# Mutating a helical minibinder against a ribonuclease P protein

The binder covers a patch of the ribonuclease P protein component from an Actinomycetes bacterium, where a helix, strands and loops present nonpolar side chains among many arginines. Every structure and outcome here is computed, and none is measured.

Target sequence: MAPRQVGRVVARSTFAALRRPSGRAKNGPLQVVFSPLDDHQERAQVAFAVSKRCGGAVERNRIRRRLRSAVELISPPPRPGAYLVRTDPSVGQETFQDLIHCLDECFQKASASNKERTA

Starting binder, the first lead: MSREEYEEELERESKRLARSLKEELKHLAKFHKRLMRLKKEDREAYDELEQFYDAYFQSILGTIDDAKERFPGEKVFDEFREILEKYA

This is the structural model for those sequences.
């Protein structure tokens, strides 16, 4: 199995930084927030937040698996930095291909430099 | 590195990880308590923070599951998994 394209957000300080993000984007039932990481990080780190409003534990686990798989199929991979993927309740209704497309667009827009030009 | 040095380093690594996970579980418990209070007192704050809580919970879960694979003889990680379930 090839190595995963993205890592997991682990550090509490990274989660804290994502509460005050440097960028954000929304596409359909998905929102992505971004914060830069130290220069030493070679891969994007991604966390997935699936609201209890999305369903019971089985459905939320299904959504998490689909989101993780979709992120691994984004090409090119998201640029290095920390990302938090947030979900609306309707996310469970999306096709797998729509998840890939929506995430790819969100990652690109959330991590875009020079936010003044993107306003 | 000798075999003995490697095995000693693995043991030190597992102990460091166990201490770190114990601290993360303490912080998760505090976050859970705050979240439950907000659910009663400030629904907008609850809705905002609940998704961050979920992501943090999932990070701890992933770290425990990785540890169980890396250190299969260490029962402490099974114990952490059981504790984590209280905060699901």
């Amino acid at each position: 199995m090839a190595p995963r394209q993205v890592g997991r957000v682990v550090a509490r300080s990274t989660f804290a930084a994502l509460r005050r993000p440097s960028g954000r984007a929304k596409n359909g039932p998905l929102q992505v927030v971004f914060s830069p990481l130290d220069d030493h990080q070679e891969r994007a780190q991604v966390a997935f937040a699936v609201s209890k409003r999305c369903g019971g534990a089985v459905e939320r686990n299904r959504i998490r698996r689909r989101l993780r798989s979709a992120v691994e199929l984004i090409s090119p991979p998201p640029r290095p930095g920390a990302y938090l993927v947030r979900t609306d309740p309707s996310v469970g209704q999306e096709t797998f291909q729509d998840l890939i497309h929506c995430l790819d667009e969100c990652f690109q827009k959330a991590s875009a430099s020079n936010k003044e030009r993107t306003a | 590195m000798s075999r003995e040095e490697y095995e000693e380093e693995l043991e030190r690594e597992s102990k460091r990880l166990a201490r770190s996970l114990k601290e993360e579980l303490k912080h998760l418990a505090k976050f859970h308590k705050r979240l439950m209070r907000l659910k009663k007192e400030d629904r907008e704050a609850y809705d905002e923070l609940e998704q961050f809580y979920d992501a943090y919970f999932q990070s701890i879960l992933g770290t425990i599951d990785d540890a169980k694979e890396r250190f299969p003889g260490e029962k402490v990680f099974d114990e952490f998994r059981e504790i984590l379930e209280k905060y699901a």

Each candidate mutates the current lead and is compared with it.

## 1. Glu48Met, Leu49Ile and Phe52Leu

On the binder's second helix, Glu48 forms a salt bridge with target Arg86, Leu49 grazes target Arg19, and Phe52 rests against target Leu18, Arg19 and Leu84. The candidate ranks lower. Met48 only brushes Arg86, Ile49 makes no lasting contact, and Leu52 keeps just Arg19. Lost charge pairing and thinner packing could both contribute.

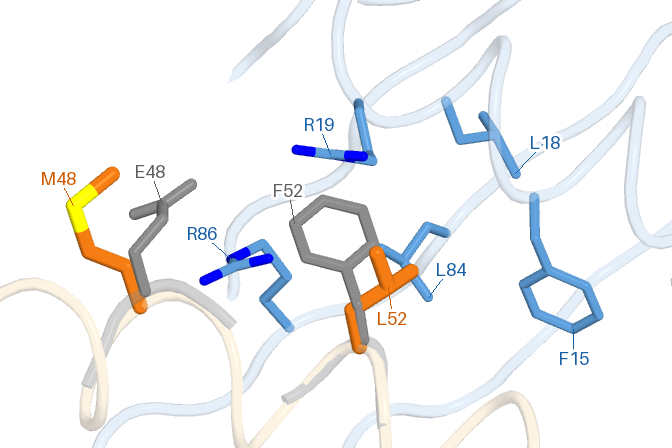
Phe52Leu and Glu48Met near target Phe15, Leu18, Arg19, Leu84 and Arg86, with old side chains gray, new ones orange and target residues blue. In every panel, a dashed line is a polar contact in that particular model; a bond that most other predictions lack is treated as absent in the text.

## 2. Ser59Leu

Ser59, in the second helix, hydrogen-bonds to the target's Val9 backbone and touches its Phe15. Leucine underperforms in silico. It lies against target Val9 and Val10 without the hydrogen bond, and may be too bulky beside this loop.

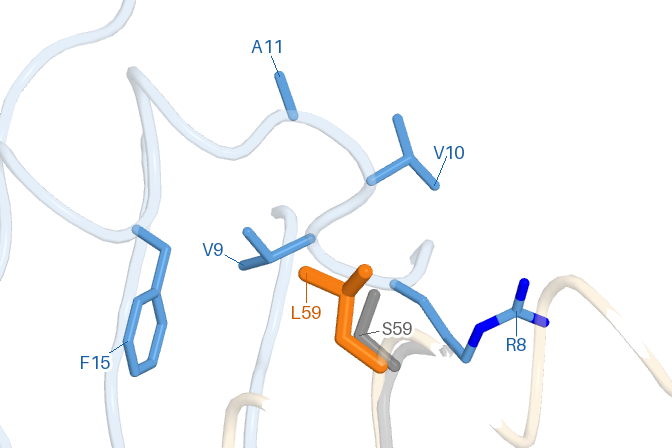
Ser59Leu with target Arg8, Val9, Val10, Ala11 and Phe15.

## 3. Glu24Ala

Glu24 reaches from the first helix to target Arg12. The mutation is predicted to weaken binding. Alanine loses that contact, while binder Tyr56 leaves Arg12 and binder Thr63 loses its hydrogen bond to target Arg8. Glutamate may help seat this edge.

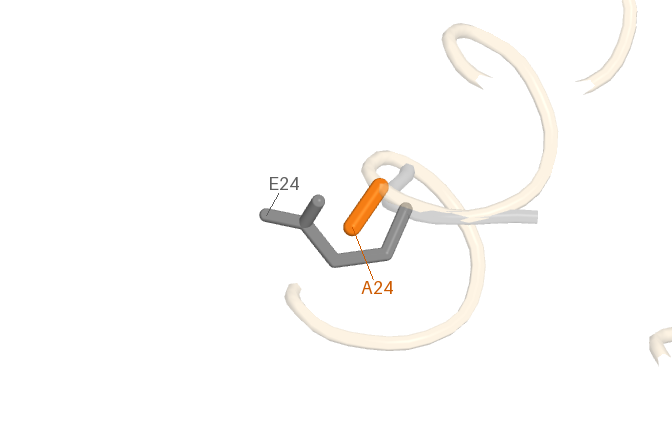
Glu24Ala, with the old binder overlaid on the new pose and no target residue near enough to draw.

## 4. Ala55Tyr

Ala55, midway along the second helix, sits against target Ala49. Tyrosine ranks far lower. The complex has no reliable predicted arrangement, suggesting that the ring finds no room.

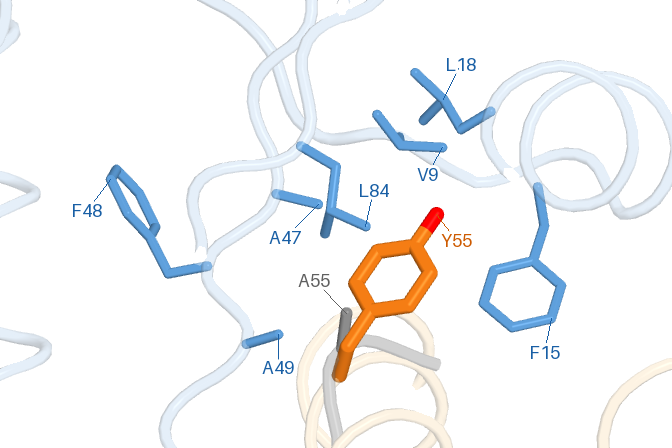
Ala55Tyr with target Phe15, Ala47, Phe48, Ala49 and Leu84.

## 5. Asp54Val

Asp54, on the same helix, hydrogen-bonds to the target's Val50 backbone and pairs with its Arg64. This candidate underperforms badly in silico. Valine touches target Ala49 but can make neither polar interaction, the likely cost. The bridge from binder Glu48 to target Arg86 also disappears.

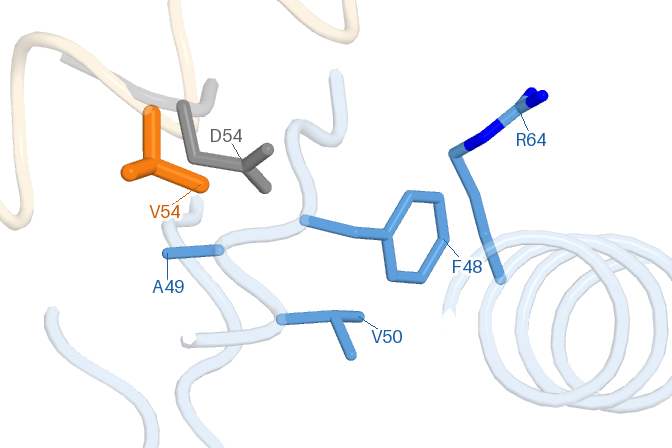
Asp54Val with target Phe48, Ala49, Val50 and Arg64.

## 6. Glu48Asp

Binder Glu48 pairs with Arg86 on a target strand. Shortening it leaves the ranking about level, and the lead stands. Aspartate keeps the salt bridge, so either acid seems able to reach.

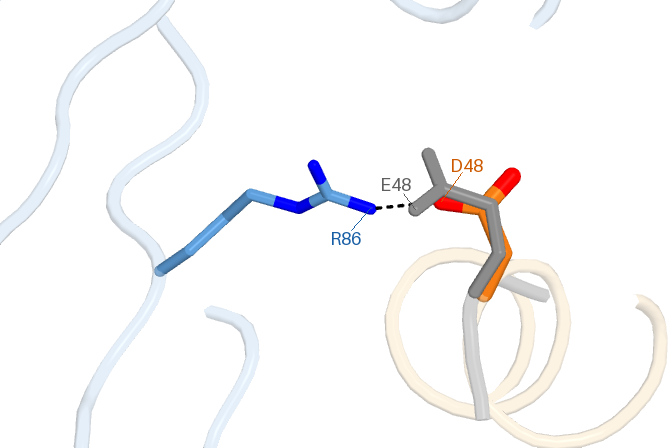
Glu48Asp beside target Arg86.

## 7. Gln58His

Gln58, in the second helix, leans on target Arg64. Histidine outperforms it in silico, and this candidate becomes the current lead. The ring keeps the packing and adds a hydrogen bond to Arg64, which plausibly explains the gain. Elsewhere, binder Ala55 gains target Phe15 and binder Glu24 bonds to the target's Arg12 backbone, while binder His27 and Thr63 lose hydrogen bonds.

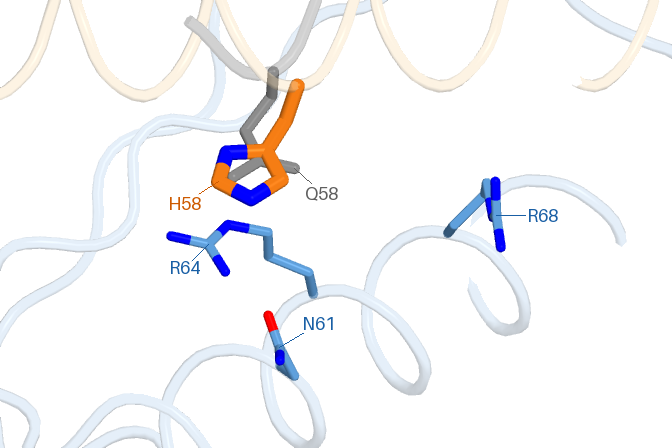
Gln58His with target Asn61, Arg64 and Arg68.

## 8. Phe52Trp

In the current lead, Phe52 contacts target Arg19 and Leu84. The mutation is predicted to strengthen binding and is carried forward. Tryptophan holds both contacts and adds target Phe15 and Leu18, so its larger ring probably covers this nonpolar patch more fully.

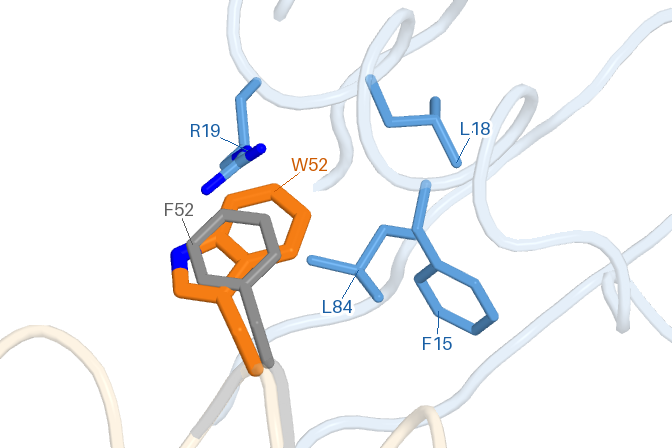
Phe52Trp with target Phe15, Leu18, Arg19 and Leu84.

## 9. Asp66Glu

Farther along the second helix, Asp66 forms salt bridges with target Arg4 and Arg8. The candidate ranks about the same and is not kept. Glutamate preserves both bridges, perhaps because the flexible arginines accommodate either length.

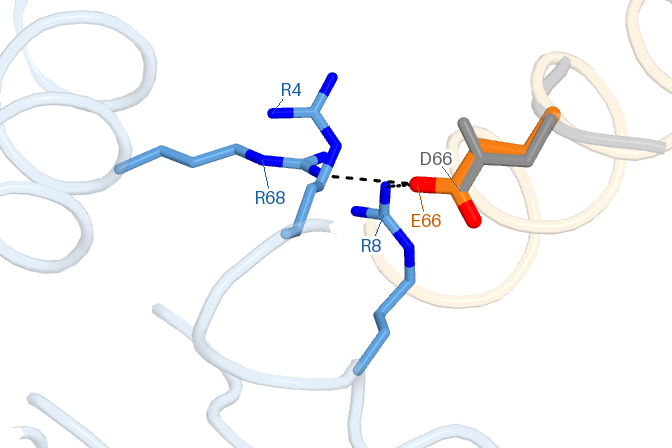
Asp66Glu with target Arg4, Arg8 and Arg68.

## 10. Gln51Thr

Gln51, in the second helix, touches target Ser51. Predicted binding is essentially unchanged, so glutamine stays. Threonine keeps that contact and adds a hydrogen bond to target Arg86, with no evident benefit.

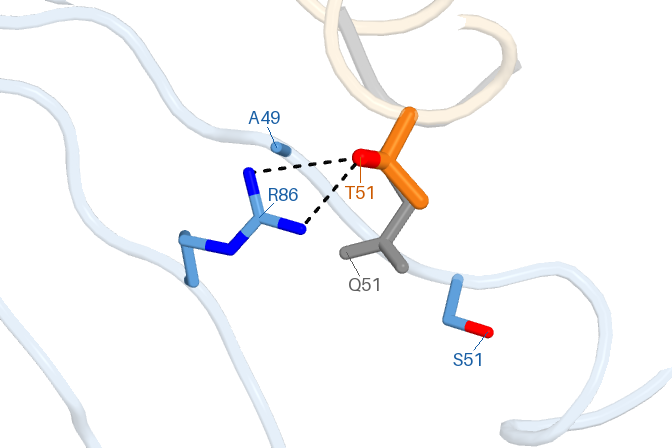
Gln51Thr with target Ala49, Ser51 and Arg86.

## 11. Glu24Arg, Ser59Thr and Ile60Ala

Binder Glu24 now touches target Ala11 and bonds to the Arg12 backbone. Binder Ser59 meets target Val9 and Phe15, and its neighbor Ile60 grazes target Val10. Together the mutations rank much lower. Arg24 only skims Val10, Thr59 rests on target Arg8, and Ala60 has no stable contact. Binder Trp52 and Ala55 also lose Phe15. Added positive charge and crowding at the loop are possible causes, but neither is isolated.

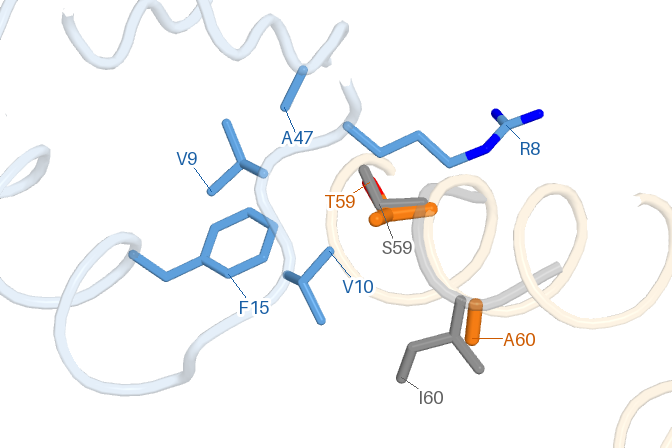
Ser59Thr and Ile60Ala with target Arg8, Val9, Val10, Phe15 and Ala47.

## 12. Glu24Tyr

The current lead's Glu24 engages target Ala11 and the Arg12 backbone. With tyrosine, the design underperforms in silico. The ring finds no lasting partner, and binder Ala55 loses target Phe15. Bulk apparently cannot replace glutamate's hydrogen bond.

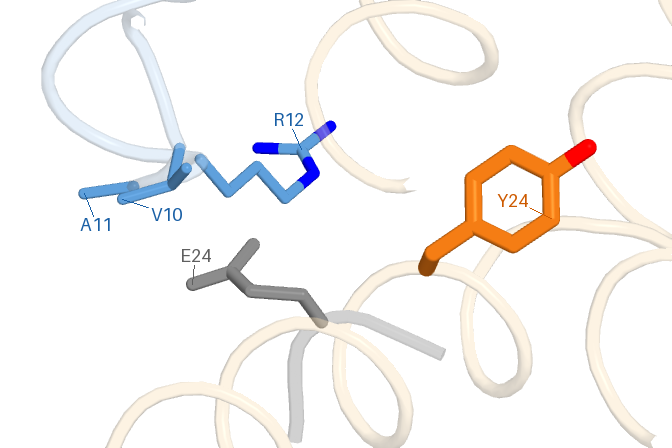
Glu24Tyr with target Val10, Ala11 and Arg12.

## 13. Ser20Lys, Arg43Pro and Ser59Gly

Binder Ser20, in the first helix, and Arg43, in the second, have no consistent target contacts. Ser59 bonds to the target's Val9 backbone and touches its Phe15. The trio ranks higher and becomes the current lead. Lys20 grazes target Val10, Pro43 stays clear, and Gly59 lightly touches target Arg8, Val9 and Val10. These contacts do not explain the gain. Glycine may let the helix settle closer, but no single mutation can be credited.

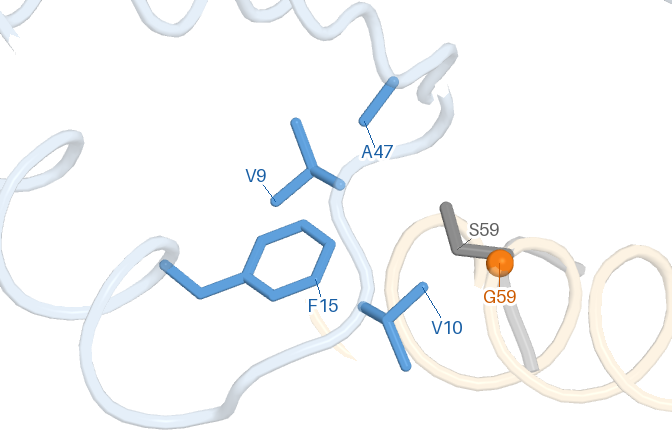
Ser59Gly with target Val9, Val10, Phe15 and Ala47.

## 14. Glu24Asp, Gln51Arg and Tyr56Glu

Binder Glu24 contacts target Val10, Ala11 and the Arg12 backbone. Binder Gln51 touches target Ser51 and now bonds to Arg86, while binder Tyr56 lies against target Arg12 and Phe15. The combination is predicted to weaken binding sharply. The binder shifts, Asp24 loses contact, Glu56 retains only Phe15, and Arg51 sits near target Arg53 and Arg86. Repulsion, shorter reach and the missing ring could each matter.

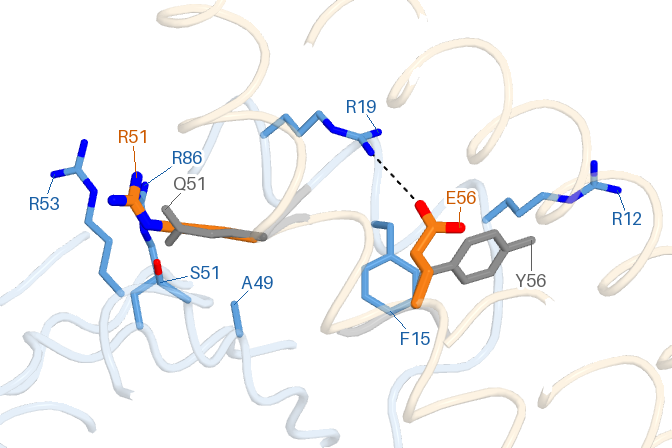
Tyr56Glu and Gln51Arg with target Arg12, Phe15, Arg19, Ser51, Arg53 and Arg86.

## 15. Ala55Gly

Binder Ala55 now nestles against target Phe15 and Ala49. Glycine ranks lower. It makes only faint contacts, and binder Trp52 loses Phe15. Removing the methyl probably leaves a gap and may loosen the helix.

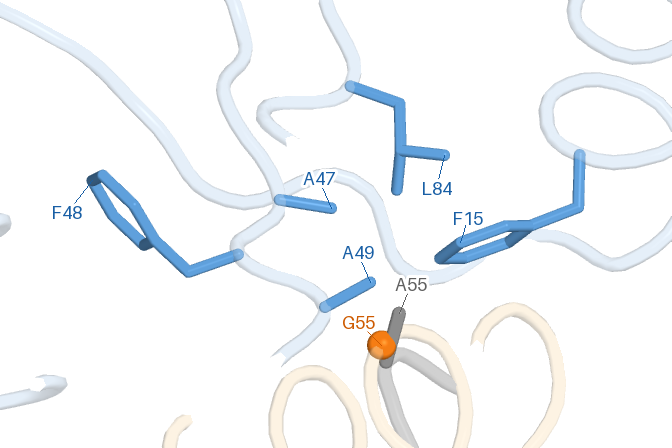
Ala55Gly with target Phe15, Ala47, Phe48, Ala49 and Leu84.

## 16. Ala55Val

The same alanine, between target Phe15 and Ala49, becomes a branched residue. The result is a large drop in rank. Valine adds target Leu84, but binder Tyr46, Asp47 and Glu48 lose their polar links to target Lys52, Arg53 and Arg86, respectively. Even modest bulk may wedge the helix away.

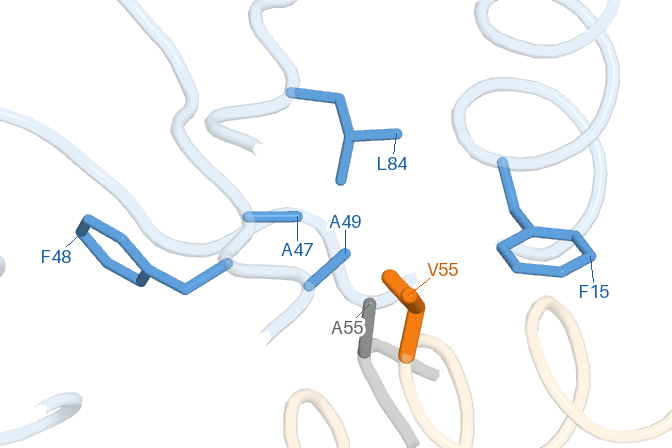
Ala55Val with target Phe15, Ala47, Phe48, Ala49 and Leu84.

## 17. Asp54Trp

Binder Asp54 still links the target's Val50 backbone and Arg64. Tryptophan underperforms by a wide margin in silico. It holds no persistent contact, and binder Tyr46 and Asp47 lose their polar links too. As with valine, the missing carboxylate is the likely cause.

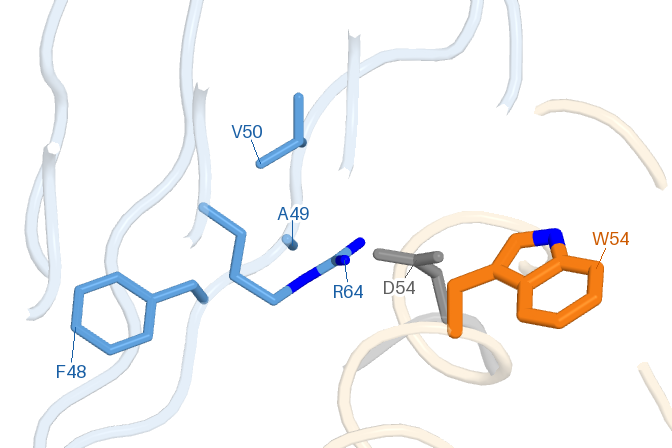
Asp54Trp with target Phe48, Ala49, Val50 and Arg64.

## The final design

Candidate 13 is the best overall, carrying Ser20Lys, Arg43Pro, Phe52Trp, Gln58His and Ser59Gly. It ranks far above the starting binder, and its interface is predicted with confidence.

Final sequence: MSREEYEEELERESKRLARKLKEELKHLAKFHKRLMRLKKEDPEAYDELEQWYDAYFHGILGTIDDAKERFPGEKVFDEFREILEKYA

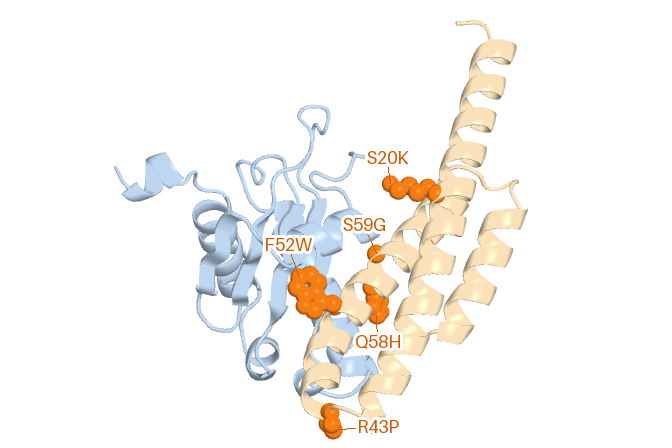
The final complex, target pale blue and binder pale orange, with side chains that differ from the start as orange spheres.

## What this target wants

The predictions favor a closely fitted second helix. Binder position 52 does best with tryptophan, spread across target Phe15, Leu18, Arg19 and Leu84. Position 55 needs alanine's small methyl, since glycine seems too little and valine or tyrosine too much. Small residues appear to suit position 59, although glycine was only tried alongside other mutations. Binder Tyr56 covers target Arg12 and Phe15, but was never changed alone.

Around this core, the models favor acids and hydrogen-bonding groups. Binder Asp54 holds the target's Val50 backbone and Arg64, binder His58 also engages Arg64, and binder Glu24 secures the edge at target Arg12. Either acid serves at positions 48 and 66, and glutamine or threonine at 51.

The predictions argue against bulk at 55 and 59, and against trading the carboxylates at 24 and 54 for nonpolar or aromatic groups. New arginines facing this basic surface also look unfavorable, though that evidence comes only from combined mutations.